Antibody variants against the phosphocarrier protein HPr

This site on HPr, a phosphocarrier protein from Bacillota, posed a mixed chemical problem. A binder had to cover exposed leucine and isoleucine side chains on the helices while also accommodating acidic and polar groups on the neighbouring strands. All structures and binding outcomes described here were predicted by computation, and none came from an experiment.

Target sequence: MVEEKVIIVNDEGLHARPAARYLQEAIKYQCDITLIKDNVEYDGKSILSILSMGAFKGSEITIRCNGDDEKAALENLKDFIENELH

Starting antibody Fv: VH: QVQLVQSGAEVKKPGASVKVSCKASGYNAINADFHWVRQAPGQGLEWMGRIYYFRPEPKYAPRLQDRVTMTRDTSTSTVYMELSSLRSEDTAVYYCARQGGDSMEYWGQGTTVTVSS VL: DVVMTQSPLSLPVTLGQPASISCKSSQSLLHDDEFNILNWFQQRPGQSPRRLIYWASDRSSGVPDRFSGSGSGTDFTLKISRVEAEDVGVYYCMQSLEAPHTFGQGTRLEIK

Predicted starting complex, target first:
């Protein structure tokens, strides 16, 4: 199990098209992906779960990956949220 | 890789209860939402309910809510569905399914429950 | 409850020819103006269901690209570009937006 914190920087946050793009990346991995905001855990591979987070610009979230490809998933998803989420 | 292995076939009398198990193997396979879906002979699929990983309360189909209980045992990596007050129309194959994304990605092999007098 | 209506219920198809299955929902399945929470499952004879499509159009891992899903809101379609013998079975659409989650009646695909 690995985890890291990331700050949402895009204008829309994890909503609408940016959330779709994030999920297209997340579902490539076999490990479990949990997103954590304000000490509440969300399923990082479910659009309904992600949208319920209310993760907007400036939100701090934790990405937790747990499984065989956990390190690759965490590295890619953190980079994606920080640099590619638009 | 997630695999779901269900308990064996059961024959029950009307009025009895049945408890079907579903063991999830694979790394953290139990840490997900699980659904139970049944299929009467020659019929389509009927969703029975869902046990959440991220919420304490299961959600049951309204038709079954008074008779169904779903539980999770993390220590044995197993989910259970118990259906009480069995009737002949409860004769079906019962499937467990693990959530992947927003729906049922992994399915167990099914458990046949026959209710006959 | 959201009612899911499939047509046709029986679909005889010649090997190598296309097949198309319609699914209509009683309520819109479009969430957040972006996501249609509609799934397609295949059940081969004697087997458990297998998810083919989620979000109306996205293929699950290991599903051949001859399967495609389309549609939005209340009207959805599953297409098989060239039917193969292994495609025999029953196909179900299912909405997972609201509980109780509900399936269509199923479409039995047969080789004629």
């Amino acid at each position: 199990m690995v985890e890291e914190k990331v700050i949402i920087v895009n204008d829309e946050g994890l909503h609408a098209r940016p959330a779709a793009r994030y999920l297209q990346e997340a579902i490539k991995y076999q490990c479990d992906i949990t997103l954590i905001k304000d000490n509440v855990e969300y399923d990082g591979k479910s659009i309904l779960s992600i949208l319920s987070m209310g993760a907007f610009k400036g939100s701090e979230i934790t990405i937790r990956c747990n499984g065989d490809d956990e390190k690759a998933a965490l590295e890619n998803l953190k980079d994606f949220i920080e640099n590619e989420l638009h | 890789q997630v695999q779901l292995v269900q308990s064996g076939a059961e024959v029950k009398k009307p009025g009895a209860s049945v408890k079907v198990s579903c063991k999830a193997s694979g790394y953290n396979a139990i840490n997900a939402d699980f659904h139970w879906v049944r299929q009467a002979p020659g019929q389509g699929l009927e969703w029975m309910g869902r046990i959440y990983y991220f919420r304490p309360e299961p959600k049951y189909a309204p038709r079954l809510q008074d008779r169904v209980t779903m539980t999770r045992d993390t220590s044995t990596s197993t989910v259970y569905m118990e259906l009480s007050s069995l009737r002949s129309e409860d004769t079906a194959v019962y499937y467990c399914a693990r959530q992947g994304g927003d729906s049922m990605e992994y399915w167990g092999q099914g458990t046949t429950v026959t209710v006959s007098s | 409850d959201v009612v899911m209506t499939q047509s046709p219920l029986s679909l005889p198809v010649t090997l190598g020819q296309p097949a198309s299955i319609s699914c209509k929902s009683s309520q819109s399945l479009l969430h957040d103006d972006e996501f249609n929470i509609l799934n397609w499952f295949q059940q081969r004879p004697g087997q458990s269901p297998r998810r083919l499509i989620y979000w109306a159009s996205d293929r699950s891992s290991g599903v051949p690209d001859r399967f495609s899903g389309s549609g939005s809101g209340t009207d959805f379609t599953l297409k098989i570009s060239r039917v193969e013998a292994e495609d025999v079975g029953v196909y179900y659409c299912m909405q997972s937006l609201e509980a109780p989650h509900t399936f269509g009646q199923g479409t039995r695909l047969e080789i004629k």

HC and LC mark the binder's heavy and light chains, each numbered sequentially. Every step made one or two swaps in the template, meaning the best design so far, and was compared with it.

Step 1 put serine in place of HC Asn28 and aspartate in place of LC Glu34, and predicted affinity was about the same. Either residue at HC 28 only grazed target Asp32 and Asn66. The shorter acid at LC 34 still lay against target Ala16 but lost its packing with Arg17. The starting design remained the template.

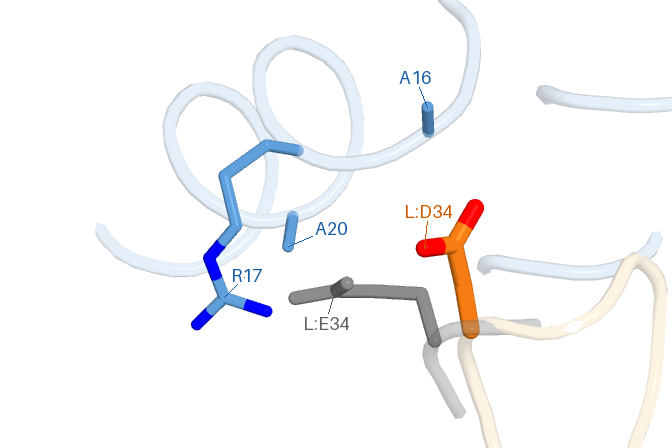
Aspartate (orange) in place of LC Glu34 (gray), with target Ala16, Arg17 and Ala20 in blue. Each close-up shows one of several predicted models, with close polar atoms joined by dashes; only those that persist from model to model count as bonds in the text.

In step 2, isoleucine in place of LC Phe35 and arginine in place of LC Ser96 lowered predicted affinity. The phenylalanine had rested on target Ala19, Ala20 and Ile47, and the serine had sat at the edge of Leu48. The variant could not be placed reliably, so its contacts offered no explanation.

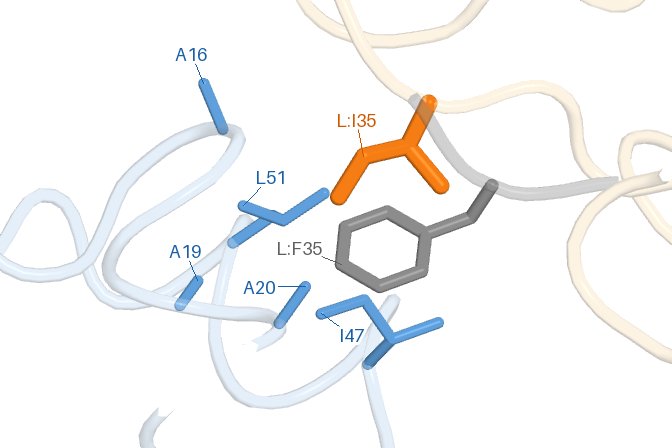
Isoleucine in place of LC Phe35, with target Ala16, Ala19, Ala20, Ile47 and Leu51.

Step 3 tried glutamine in place of HC Gly101 and methionine in place of LC Ile37, and predicted affinity fell. The glycine had skirted target Asp43, Lys45 and Ser46, while the isoleucine had pressed against Leu48. Crowding was a possible cause, but the new complex was too uncertain to show it.

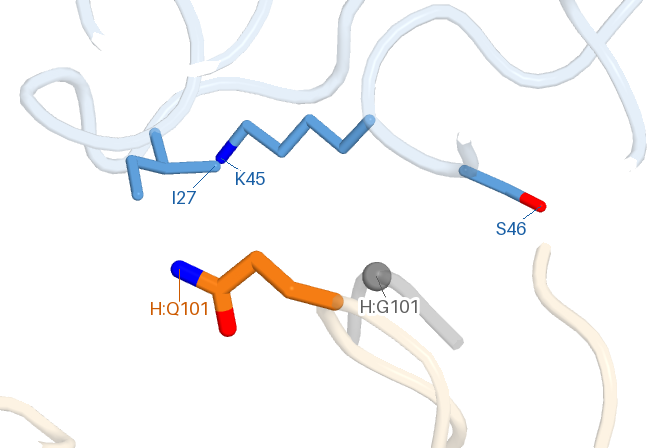
Glutamine in place of HC Gly101, overlaid on the template's pose, with target Ile27, Lys45 and Ser46.

With leucine in place of LC Asp32 and methionine in place of LC Ile37, step 4 gave lower predicted affinity. The aspartate had hydrogen-bonded to the backbone of target Ala16, which a leucine side chain cannot do. No dependable binding geometry emerged, and the methionine may have contributed too.

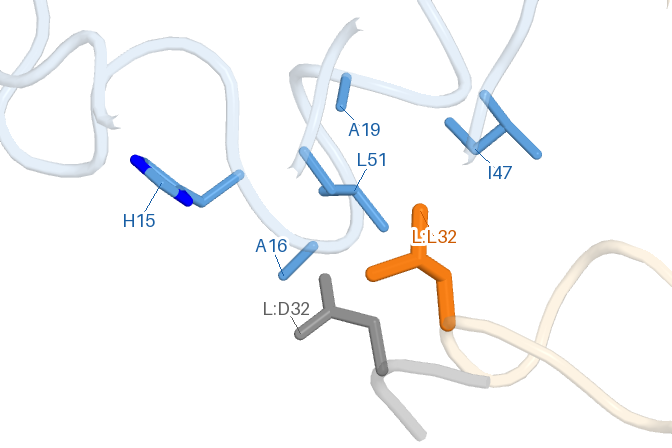
Leucine in place of LC Asp32, with target His15, Ala16, Ala19, Ile47 and Leu51.

Step 5 introduced histidine in place of HC Asn28 and lysine in place of HC Phe54. Predicted affinity dropped. The ring had lain across target Thr34, Glu41, Tyr42 and Asp43. Lysine might seem suited to those acids, but the variant's position on HPr was unresolved, and neither swap could be singled out.

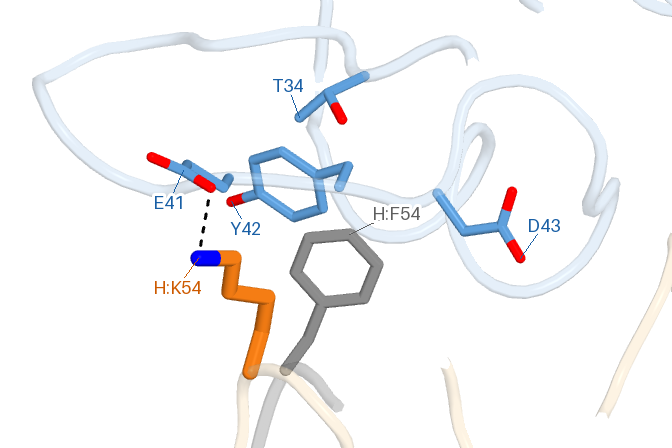
Lysine in place of HC Phe54, with target Thr34, Glu41, Tyr42 and Asp43.

Step 6 put valine in place of LC His31, and predicted affinity was much higher. Both residues packed against target Leu48 and Leu51, so the gain probably came from the character of the contact: a compact hydrocarbon suits two leucines better than a polar ring that must shed water. This variant became the template.

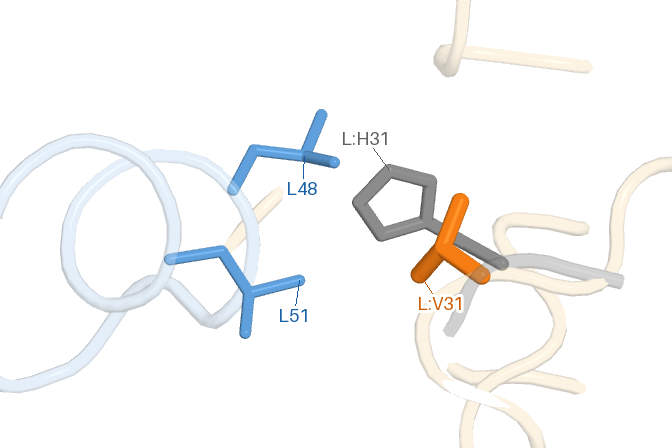
Valine in place of LC His31, with target Leu48 and Leu51.

In step 7, isoleucine in place of LC Val31 and aspartate in place of LC Glu34 reduced predicted affinity. Isoleucine kept both target leucines, but LC Leu97 lost its packing against Leu48. The aspartate only brushed the helix where glutamate had covered target Ala16, Arg17 and Ala20. Either change could have mattered.

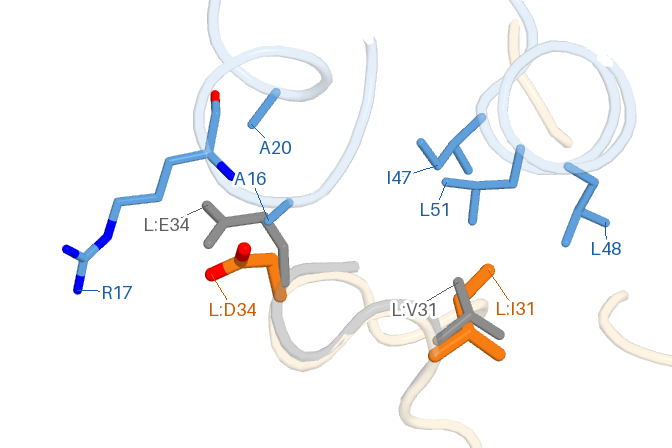
Isoleucine in place of LC Val31 and aspartate in place of LC Glu34, with target residues including Arg17, Leu48 and Leu51.

Step 8 used glutamate in place of HC Asp102 and isoleucine in place of LC Asp58, leaving predicted affinity essentially unchanged. Both acids at HC 102 hydrogen-bonded to target Ser46 and the backbone of Ile47 and Leu48, suggesting that either length could deliver the carboxylate. The isoleucine scarcely reached target Ile27. Neither swap was kept.

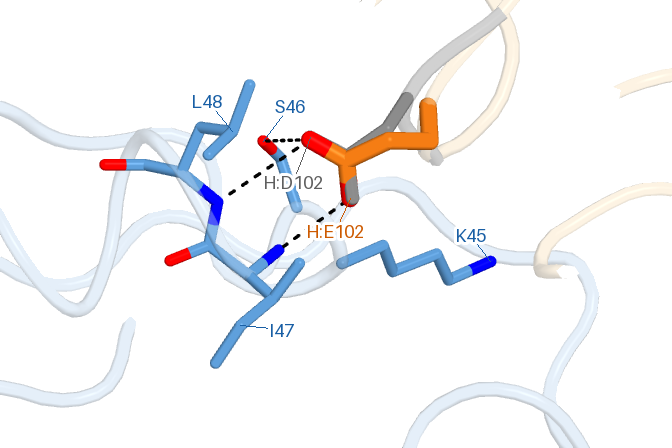
Glutamate in place of HC Asp102, with target Lys45, Ser46, Ile47 and Leu48.

Step 9 combined tryptophan in place of HC Arg98 with aspartate in place of LC Glu34, and predicted affinity was far lower. The arginine's salt bridge to target Asp32 vanished, and tryptophan found no lasting contact. The aspartate packed only against target Ala16, but since step 1 had tolerated it, losing the arginine was the likelier main cause.

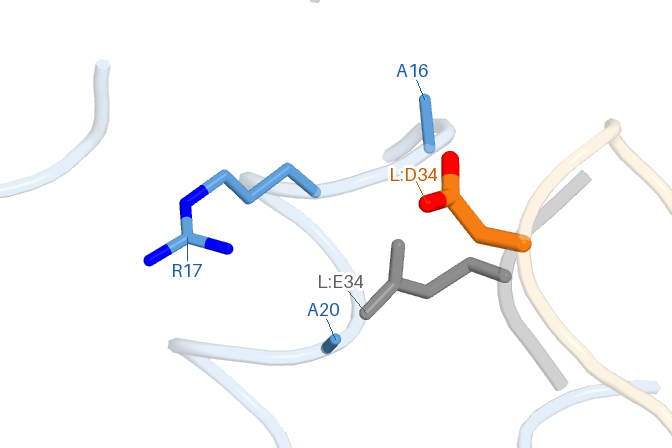
Aspartate in place of LC Glu34, with target Ala16, Arg17 and Ala20.

In step 10, arginine in place of HC Tyr53 and threonine in place of LC Asp58 raised predicted affinity. Neither old residue had engaged HPr consistently. The arginine took over the salt bridge to target Asp32 from HC Arg98, and HC Asn28 gained a hydrogen bond to the same acid. Threonine merely skimmed target Gln24 and Ile27, though the two swaps were not tested separately. Both entered the template.

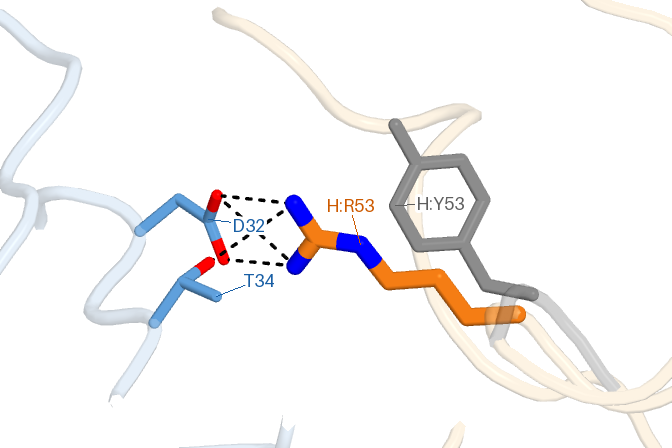
Arginine in place of HC Tyr53, with target Asp32 and Thr34.

Step 11 put serine in place of HC Asn28 and asparagine in place of HC Gly100. Predicted affinity held level. Serine gave up the hydrogen bond to target Asp32, and the new asparagine made a glancing contact with Lys45. That bond therefore seemed dispensable, and the template stayed as it was.

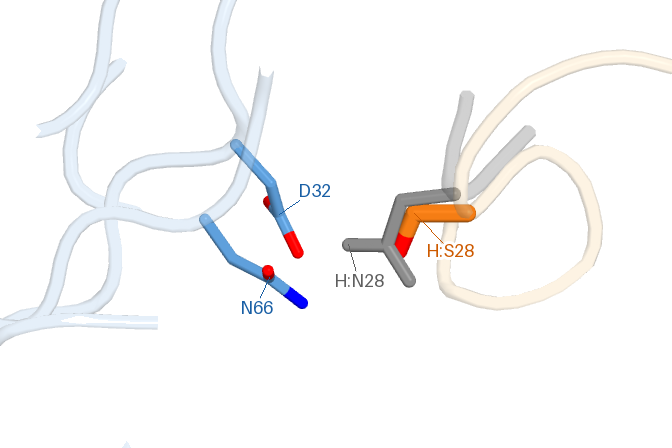
Serine in place of HC Asn28, with target Asp32 and Asn66.

With tyrosine in place of HC Arg53 and isoleucine in place of HC Phe54, step 12 had lower predicted affinity. Tyrosine hydrogen-bonded to target Glu41, but target Asp32 lost both the salt bridge and its bond from HC Asn28. Isoleucine settled on target Val40, whereas the ring had covered Glu41 and Tyr42. The new contacts apparently did not repay the losses.

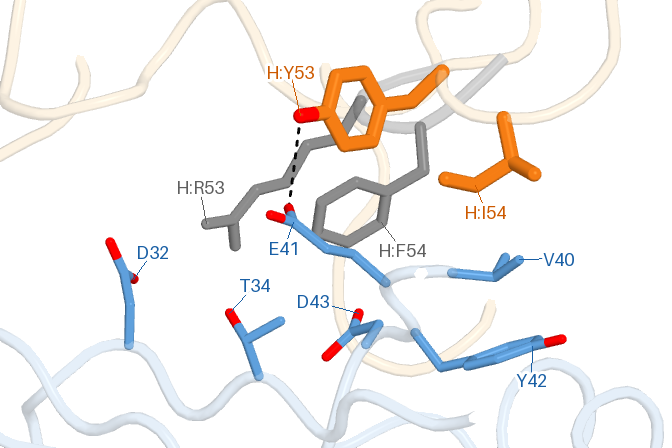
Tyrosine in place of HC Arg53 and isoleucine in place of HC Phe54, with target residues including Asp32, Val40, Glu41 and Tyr42.

Step 13 paired aspartate in place of LC Glu34 with arginine in place of LC Ser96, and predicted affinity fell sharply. The shorter acid hardly reached target Ala16, Arg17 and Ala20. Arginine, like serine, made only marginal contact near target Leu48, while HC Asp102 lost its hydrogen bond and packing there. A bulky cation may have disturbed that corner.

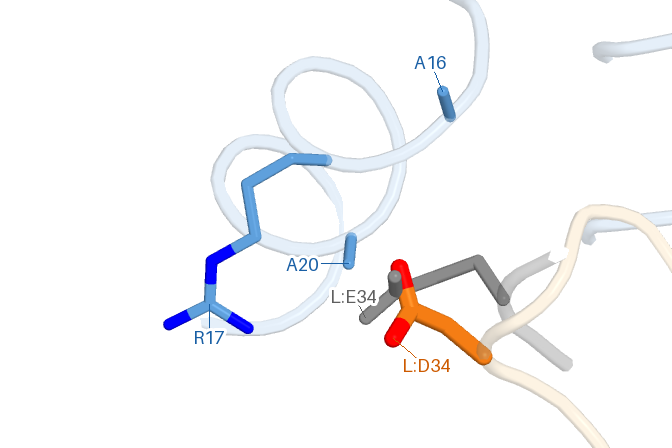
Aspartate in place of LC Glu34, with target Ala16, Arg17 and Ala20.

Step 14 brought lysine in place of LC Asp32 and leucine in place of LC Phe35. Predicted affinity was lower. Lysine retained target Leu51 but lost His15 and Ala16, including the backbone hydrogen bond. Leucine kept target Ile47 without the ring's reach to Ala19, Ala20 and Leu23. Both losses plausibly loosened the fit on the helices.

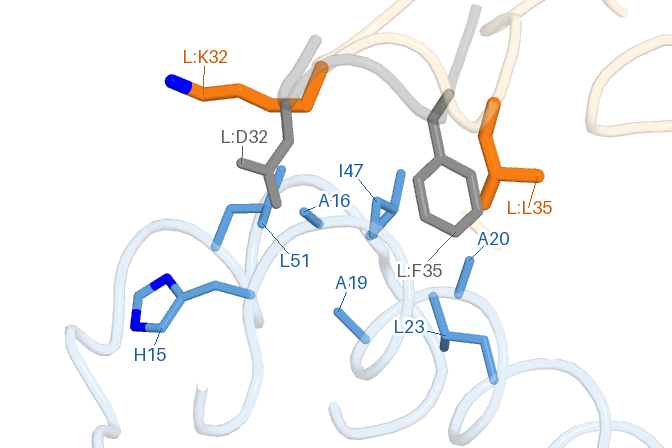
Lysine in place of LC Asp32 and leucine in place of LC Phe35, with target residues including His15, Ala16, Ile47 and Leu51.

In step 15, leucine in place of HC Phe54 and isoleucine in place of LC Phe35 lowered predicted affinity. Leucine still met target Glu41 and Tyr42, while isoleucine kept Ala20 and Ile47 but lost Ala19 and Leu23. HC Asp102 also lost its hold on target Leu48. The cost could not be divided between the two removed rings.

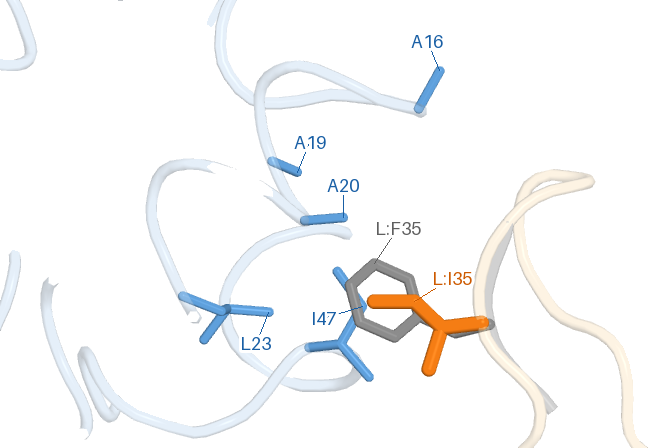
Isoleucine in place of LC Phe35, with target Ala16, Ala19, Ala20, Leu23 and Ile47.

Step 16 set histidine in place of HC Gly100 and isoleucine in place of LC Phe35, and predicted affinity rose. Histidine lightly touched target Ile27 and Lys45, where glycine had made no stable contact. Isoleucine again covered just Ala20 and Ile47. These contacts did not explain the gain, although the ring at LC 35 was evidently replaceable here. Both swaps were carried into the template.

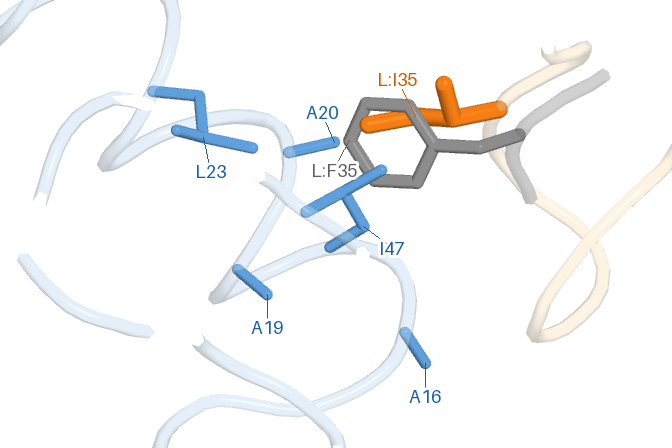
Isoleucine in place of LC Phe35, with target Ala16, Ala19, Ala20, Leu23 and Ile47.

Step 17 put tryptophan in place of LC Asp32, giving lower predicted affinity. The indole spread widely, reaching target His15, Leu23, Ile47 and Ile50 among others, but the hydrogen bond to the Ala16 backbone disappeared. LC Glu34 and LC Leu97 also lost packing. Broader contact seemingly could not replace a well-placed polar bond and the fit of nearby side chains.

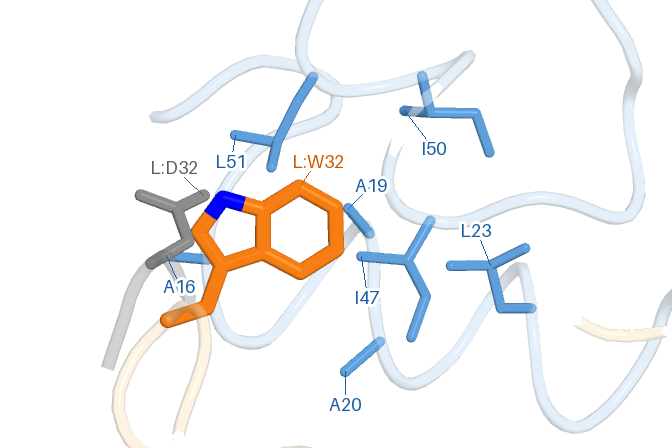
Tryptophan in place of LC Asp32, with target residues including Ala16, Leu23, Ile47 and Ile50.

In step 18, serine in place of HC Asn28 and tyrosine in place of LC Val31 made predicted affinity much lower. Serine preserved the hydrogen bond to target Asp32. Tyrosine met target Ile47, Leu48 and Leu51 as valine had, but LC Leu97 came away from Leu48. Because serine had been tolerated in steps 1 and 11, the large, partly polar ring was the probable cause.

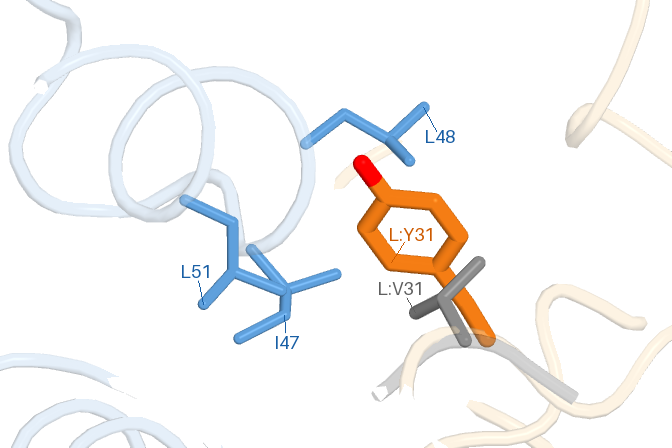
Tyrosine in place of LC Val31, with target Ile47, Leu48 and Leu51.

The best design overall came from step 16, with far higher predicted affinity than the start. It differed by carrying HC Arg53, HC His100, LC Val31, LC Ile35 and LC Thr58.

Final sequence: VH: QVQLVQSGAEVKKPGASVKVSCKASGYNAINADFHWVRQAPGQGLEWMGRIYRFRPEPKYAPRLQDRVTMTRDTSTSTVYMELSSLRSEDTAVYYCARQHGDSMEYWGQGTTVTVSS VL: DVVMTQSPLSLPVTLGQPASISCKSSQSLLVDDEINILNWFQQRPGQSPRRLIYWASTRSSGVPDRFSGSGSGTDFTLKISRVEAEDVGVYYCMQSLEAPHTFGQGTRLEIK

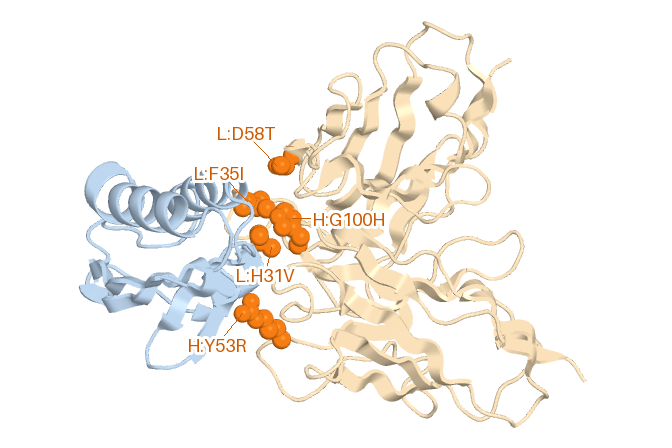
The whole final complex, with HPr in pale blue, the binder in pale orange and side chains that differ from the start as orange spheres.

The predictions favored compact hydrophobic packing on target Ile47, Leu48 and Leu51, most clearly from valine at LC 31, with LC Ile35 and LC Leu97 alongside. Around that patch they favored acids able to bond to the target backbone: aspartate at LC 32, and aspartate or glutamate at HC 102. On the strands, the preferred designs paired an arginine with target Asp32 and laid HC Phe54 over Glu41 and Tyr42, though this evidence came from paired swaps. HC Tyr27, against target Asn66, and LC Trp55, against target Leu23, also carried the interface but were never varied. The predictions argued against large polar rings at LC 31, against giving up the backbone bond at LC 32 and, less certainly, against arginine at LC 96 or methionine at LC 37.